Nanobody variants against a bacterial plasmid stabilization system protein

Target, plasmid stabilization system protein: MYRVVIQPTAFKLLKEISDRRILKKISDRIDKLKESPEIQGKPLLGELDGYYSVRAVGQRYRIIYAIEQAQVTVMIVALGIRKDGSKQDVYALAKKLLRLGLLDESEEDQDDD

Starting nanobody binder, numbered sequentially: EVQLLESGGGLVQPGGSLRLSCAASGFTVRSYLMSWVRQAPGKGPEWVSAIGSGRKENDYADSVKGRFTISRDNSKNTLYLQMNSLRAEDTAVYYCAKYVISYGDIDEYRGQGTLVTVSS

Predicted starting complex, target first:
Amino acid sequence: MYRVVIQPTAFKLLKEISDRRILKKISDRIDKLKESPEIQGKPLLGELDGYYSVRAVGQRYRIIYAIEQAQVTVMIVALGIRKDGSKQDVYALAKKLLRLGLLDESEEDQDDD
Amino acid sequence: EVQLLESGGGLVQPGGSLRLSCAASGFTVRSYLMSWVRQAPGKGPEWVSAIGSGRKENDYADSVKGRFTISRDNSKNTLYLQMNSLRAEDTAVYYCAKYVISYGDIDEYRGQGTLVTVSS
Repeated sequence: MYRVVIQPTAFKLLKEISDRRILKKISDRIDKLKESPEIQGKPLLGELDGYYSVRAVGQRYRIIYAIEQAQVTVMIVALGIRKDGSKQDVYALAKKLLRLGLLDESEEDQDDD
Repeated sequence: EVQLLESGGGLVQPGGSLRLSCAASGFTVRSYLMSWVRQAPGKGPEWVSAIGSGRKENDYADSVKGRFTISRDNSKNTLYLQMNSLRAEDTAVYYCAKYVISYGDIDEYRGQGTLVTVSS
């Protein structure tokens, strides 16, 4: 069973959802990714190669995630609406985060002394 | 058992600097979304900054951008908040927080807080 974590941008968008019923449906969908996340989502291509998406709240929302198999972890990197051609589109957001290097793996910080 | 222990608060003059620490036990700080939240006297909680699990992504409230820096030291399992150019309005109790997504909810775990007072 995978552990699920959420990254800051996705968390901020999740916190902005004021309708508790919608929030619960999104949270429930995220929780289901704990089991076999690789067969639930659509593998993304191109710039977002290595990421997956699943639908939530019917077809309104997309959840974009990565699978860290070595850590047995699903990382939620973006969530939002699907709106082709819009900068508000969830896929455009994920690409922006990627281009800014914010989705790059963090090096382990160590004090020398 | 999850524990978060904030420290490094104190009295500082405007324009000064402080570094807050949050020592964590019972979990690995790198593996979770972590944040700093502050609460000024008589006010509700205010989100300050967050750092992502295992990735470089971080974020800041507009009121602290350019002055505060969130970081972590994985060897010490400790989260930091470097606060520069401090102002009187930064006076608050500062808490670190861990976030866990559980079935149908987002759970928040906080420490006891550390008091920062910015005064002449």

All structures and binding outcomes described here were computed rather than measured.

Trial 1. The binder was changed from E to Q at position 57 in CDR2. E57 lay against target P8 and L102 and hydrogen-bonded to T9 and the L102 backbone. The replacement was predicted to be strongly deleterious. No reliable pose emerged, suggesting that the T9 site favored a carboxylate over a neutral amide.

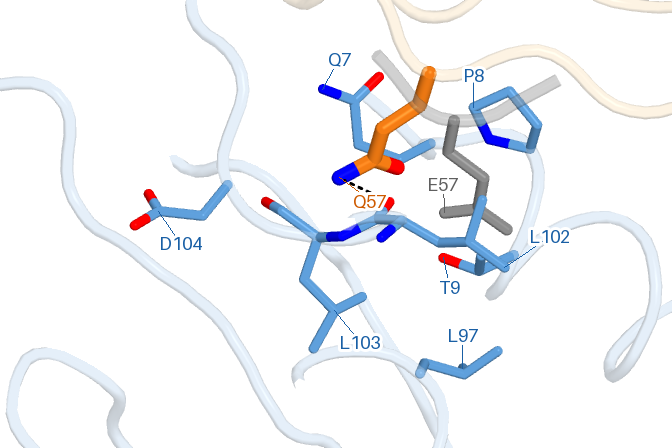
E to Q at position 57 near target P8, T9 and L102, with the old side chain gray, the new one orange and target residues blue. Here and below, any dashes link polar atoms that lie close in one sampled model; a bond that most other predictions lack is treated as absent in the text.

Trial 2. The replacement was S to M at position 53 in CDR2, where serine touched target V5 and its backbone hydrogen-bonded to Q7. The modelled interface deteriorated sharply. The binder could not be placed with confidence, possibly because methionine was too long for the space.

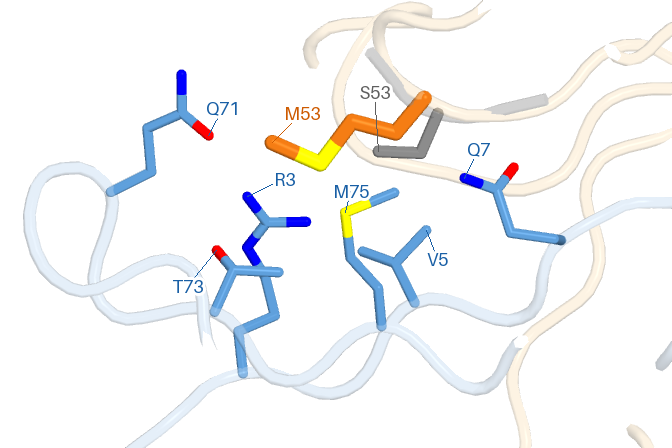
S to M at position 53, with target V5, Q7 and M75.

Trial 3. The same serine, beside target V5 and Q7, underwent the replacement S to A at position 53. This was expected to enhance affinity, and the variant became the baseline. A53 kept both interactions, so contacts did not explain the gain, although the hydroxyl appeared dispensable.

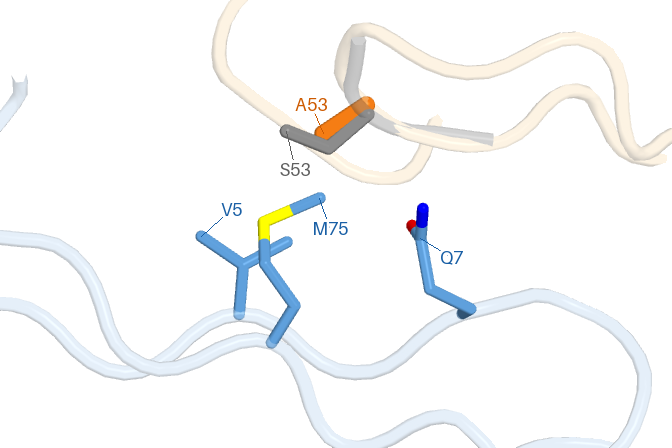
S to A at position 53, with target V5, Q7 and M75.

Trial 4. L to F at position 33 altered a CDR1 leucine that rested on target P8 and F11. A large reduction in affinity was expected. No dependable pose was obtained, perhaps because the rigid ring could not fit where leucine had.

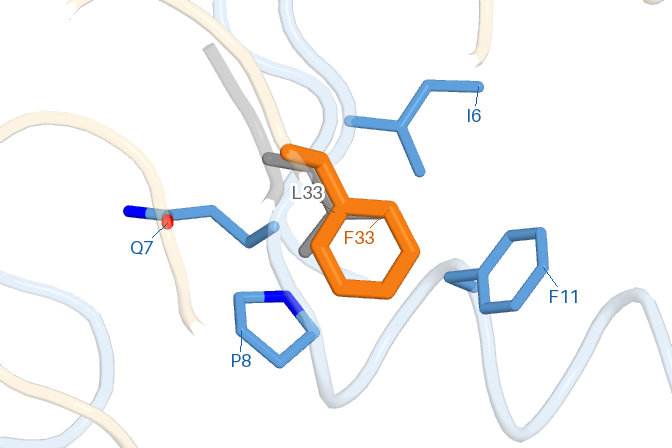
L to F at position 33, beside target P8 and F11.

Trial 5. R to T at position 55 in CDR2 was combined with I to Y at position 101 in CDR3. R55 formed a salt bridge with target E68, hydrogen-bonded to Y51 and the L103 backbone, and touched M75, L103 and D104; I101 contacted target V4 and I6. The modelled interface improved, and both replacements entered the baseline. T55 kept only packing against target L103. Y101 retained the isoleucine's contacts, added target I30, D31 and K34, and hydrogen-bonded to D31 and the S27 backbone. Binder Y103 and G104 also engaged this helical patch, while binder A50 and A53 lost packing. Tyrosine's reach and hydroxyl plausibly helped, but this trial did not separate the two replacements.

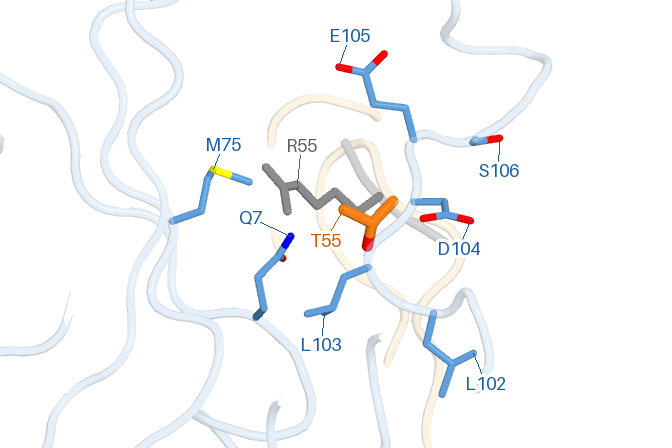
R to T at position 55, with target M75, L103 and D104.

Trial 6. G to H at position 52 accompanied E to T at position 57. G52 grazed target Q7 and P8, while E57 engaged target P8, T9 and L102. The pair was predicted to be highly deleterious and gave no trustworthy pose. Crowding by histidine, loss of the carboxylate, or both could have been responsible.

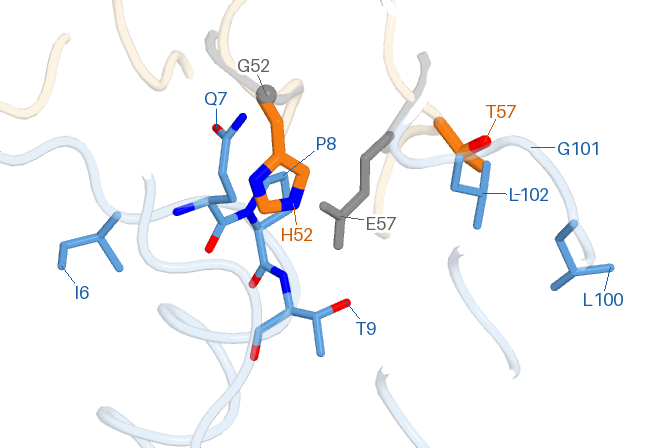
G to H at position 52 and E to T at position 57, overlaid on the baseline pose near target Q7, P8 and T9.

Trial 7. T to S at position 55 removed a methyl group from the residue adjoining target L103. This was expected to reduce affinity. S55 only skimmed target Q7, L102 and E105, and the lost packing apparently outweighed a new salt bridge between binder R72 and target E105.

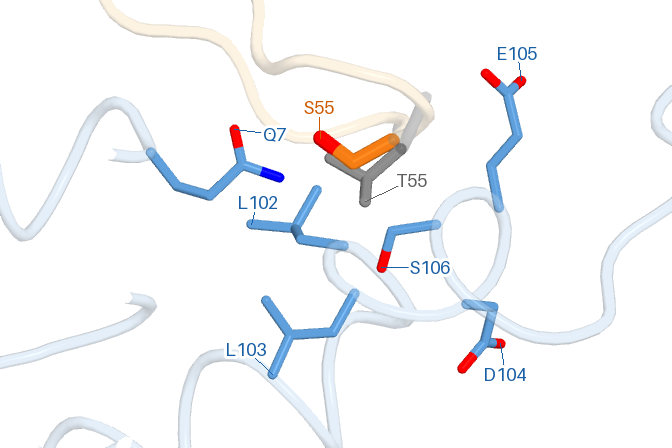
T to S at position 55, with target Q7, L103 and E105.

Trial 8. Y to A at position 101 shortened the side chain spanning target V4, I6, S27, I30, D31 and K34. The modelled interface deteriorated. A101 reached only V4, and binder Y103 lost target K34, supporting a contribution from the tyrosine itself.

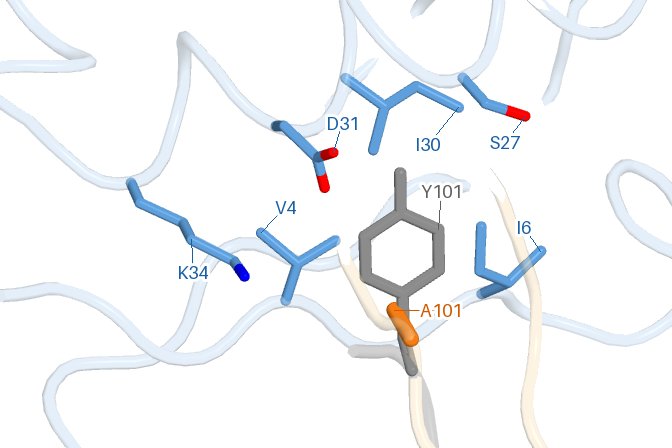
Y to A at position 101, with target V4, I30 and D31.

Trial 9. L to I at position 33 substituted an isomer for the leucine against target P8 and F11. The prediction was strongly deleterious, with no credible pose. Since size was conserved, branching nearer the backbone probably spoiled the fit.

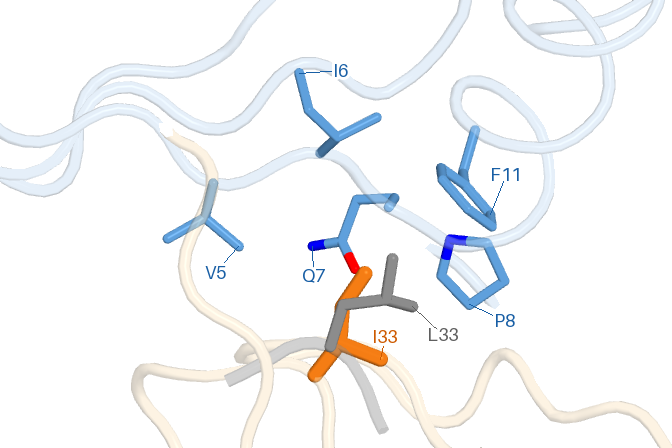
L to I at position 33, beside target P8 and F11.

Trial 10. L to D at position 33 placed a charge at the same contact with target P8 and F11. This was expected to reduce affinity greatly. The binder's placement became uncertain, likely reflecting the cost of burying a carboxylate against nonpolar rings.

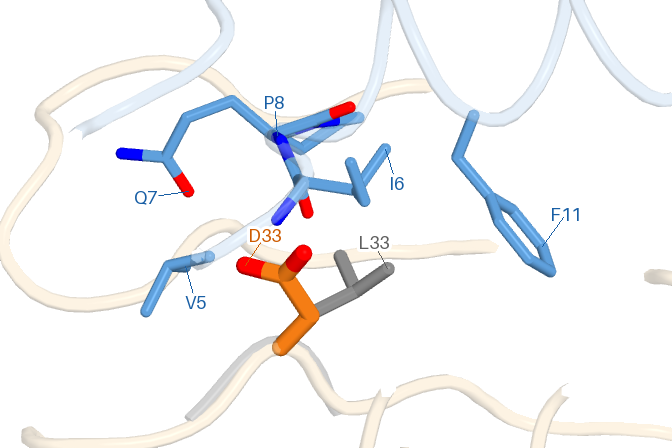
L to D at position 33, overlaid on the baseline pose near target P8 and F11.

Trial 11. Y to E at position 99 exchanged a CDR3 ring that leaned on target F11. The modelled interface deteriorated severely. E99 scarcely reached F11, binder Y101 lost target D31, and binder G54 lost its hydrogen bond to target S106. The aromatic contact may therefore have steadied the wider interface.

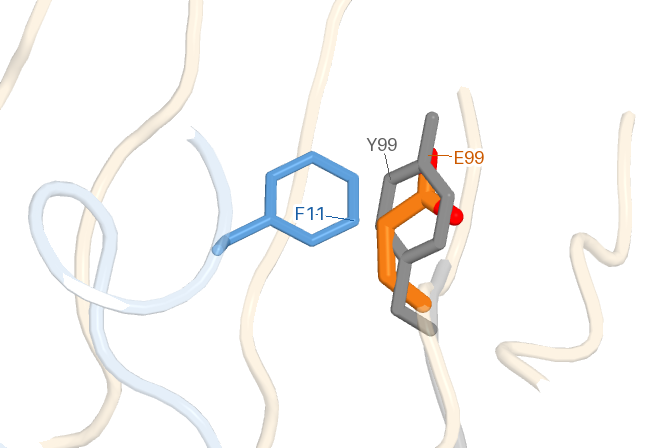
Y to E at position 99, beside target F11.

Trial 12. T to A at position 55 was paired with Y to V at position 101. T55 touched target L103, and Y101 bridged target V4 and I6 to the helix around D31. Together they were predicted to be deleterious. A55 made only glancing contacts, V101 kept just V4 and I6, and binder Y103 and G104 lost helix interactions, although binder A50 regained target P8. Either shorter side chain may have left too much surface uncovered.

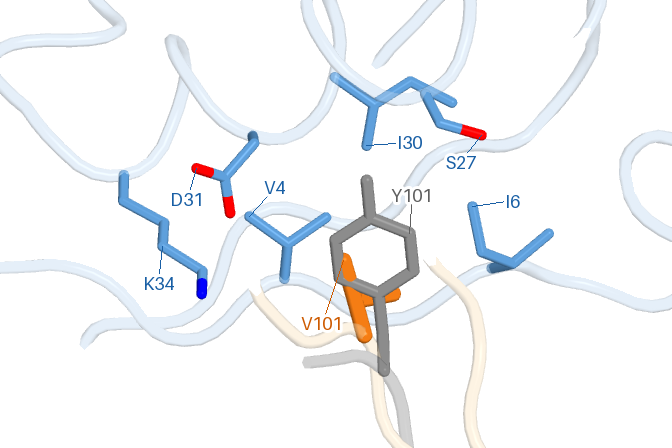
Y to V at position 101, with target V4, I6 and D31.

Trial 13. I to Y at position 106 enlarged a CDR3 residue in contact with target F11. Reduced affinity was expected. Y106 touched target I6 and F11 and hydrogen-bonded to the I6 backbone, but the pose shifted. Despite gains elsewhere, binder L33 and Y99 lost target F11, and binder G54 lost target S106, suggesting that the ring displaced more useful interactions.

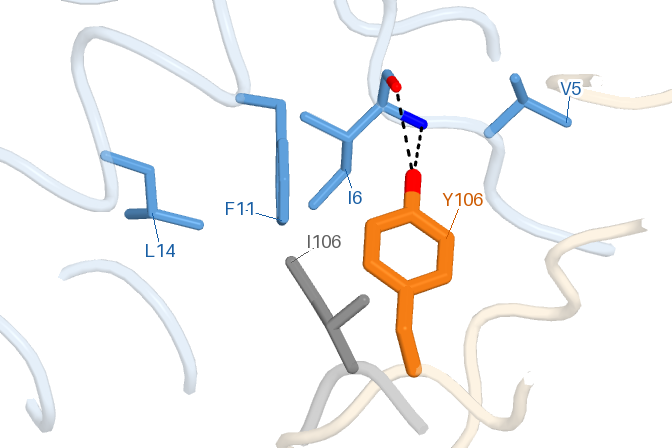
I to Y at position 106, with target I6, F11 and L14.

Trial 14. K to Y at position 56 was tested with I to A at position 106. K56 ran along target L102, D104 and S106, pairing backbones with D104, while I106 touched target F11. The modelled interface deteriorated greatly, leaving no reliable pose. Added bulk in CDR2 or lost packing in CDR3 might have been the cause.

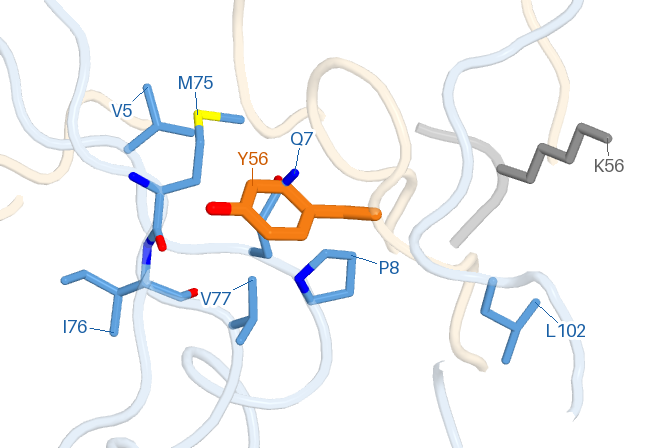
K to Y at position 56, overlaid on the baseline pose near target Q7, M75 and L102.

Trial 15. G to L at position 54 added a side chain where CDR2 had made only a backbone hydrogen bond to target S106. The replacement was predicted to be beneficial and joined the baseline. L54 nestled against target E68, Q71, T73 and M75 and made a second hydrogen bond to S106. Binder R30 gained a bond to that serine, and binder A50 and A53 regained packing. Leucine probably covered previously unused surface on the target's strands.

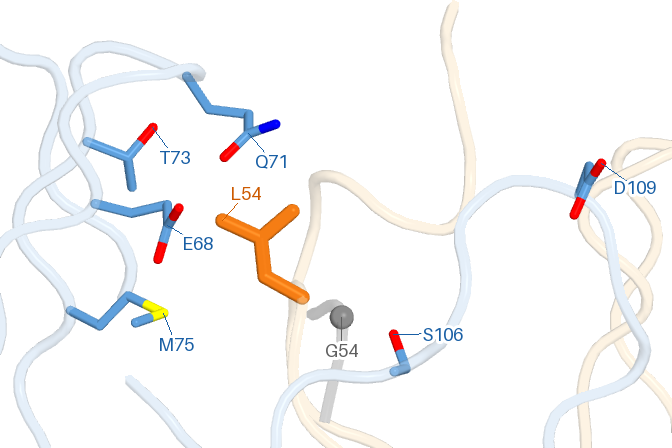
G to L at position 54, with target E68, Q71, T73 and M75.

Trial 16. E to S at position 57 was combined with Y to L at position 101. E57 held target P8, T9 and L102, and Y101 spanned target V4, I6 and the helix around D31. The pair was expected to reduce affinity sharply. S57 retained only P8 and L101 only I30, while binder R30 lost its bonds to target E105 and S106. Missing hydrogen bonds at either replaced position could have contributed.

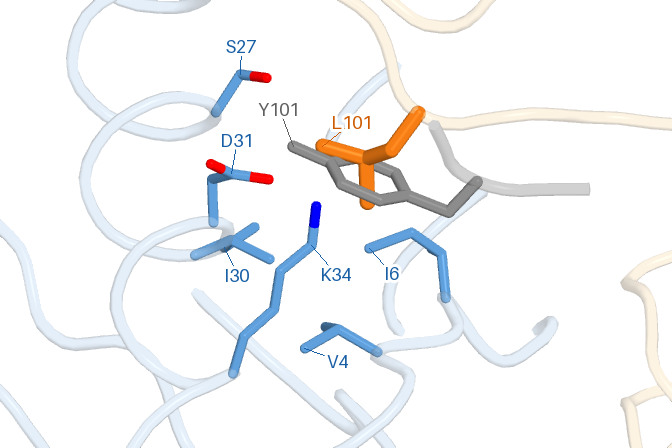
Y to L at position 101, with target S27, I30 and D31.

The best design overall carried S to A at position 53, G to L at position 54, R to T at position 55 and I to Y at position 101. Its interface was modelled with confidence and was greatly improved over the start.

Final nanobody: EVQLLESGGGLVQPGGSLRLSCAASGFTVRSYLMSWVRQAPGKGPEWVSAIGALTKENDYADSVKGRFTISRDNSKNTLYLQMNSLRAEDTAVYYCAKYVYSYGDIDEYRGQGTLVTVSS

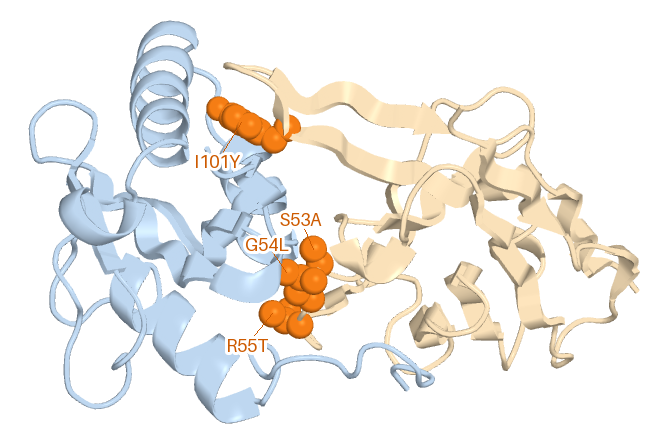
The final complex, with the target pale blue, the binder pale orange and side chains differing from the start as orange spheres.

In CDR2, the predictions favored a small alanine at position 53 beside target V5, a hydrophobic leucine at 54 against target T73 and M75, threonine at 55 against target L103, and glutamate at 57 to accept hydrogen bonds from target T9. Around target F11, they favored leucine at binder position 33, an aromatic tyrosine at 99 and isoleucine at 106. At binder position 101, they preferred a tyrosine long enough to link target V4 and I6 with the helix around D31. They disfavored added bulk at binder positions 53 and 106, altered shape at 33, acidic residues facing target F11, smaller side chains at 55 and 101, and loss of the carboxylate at 57.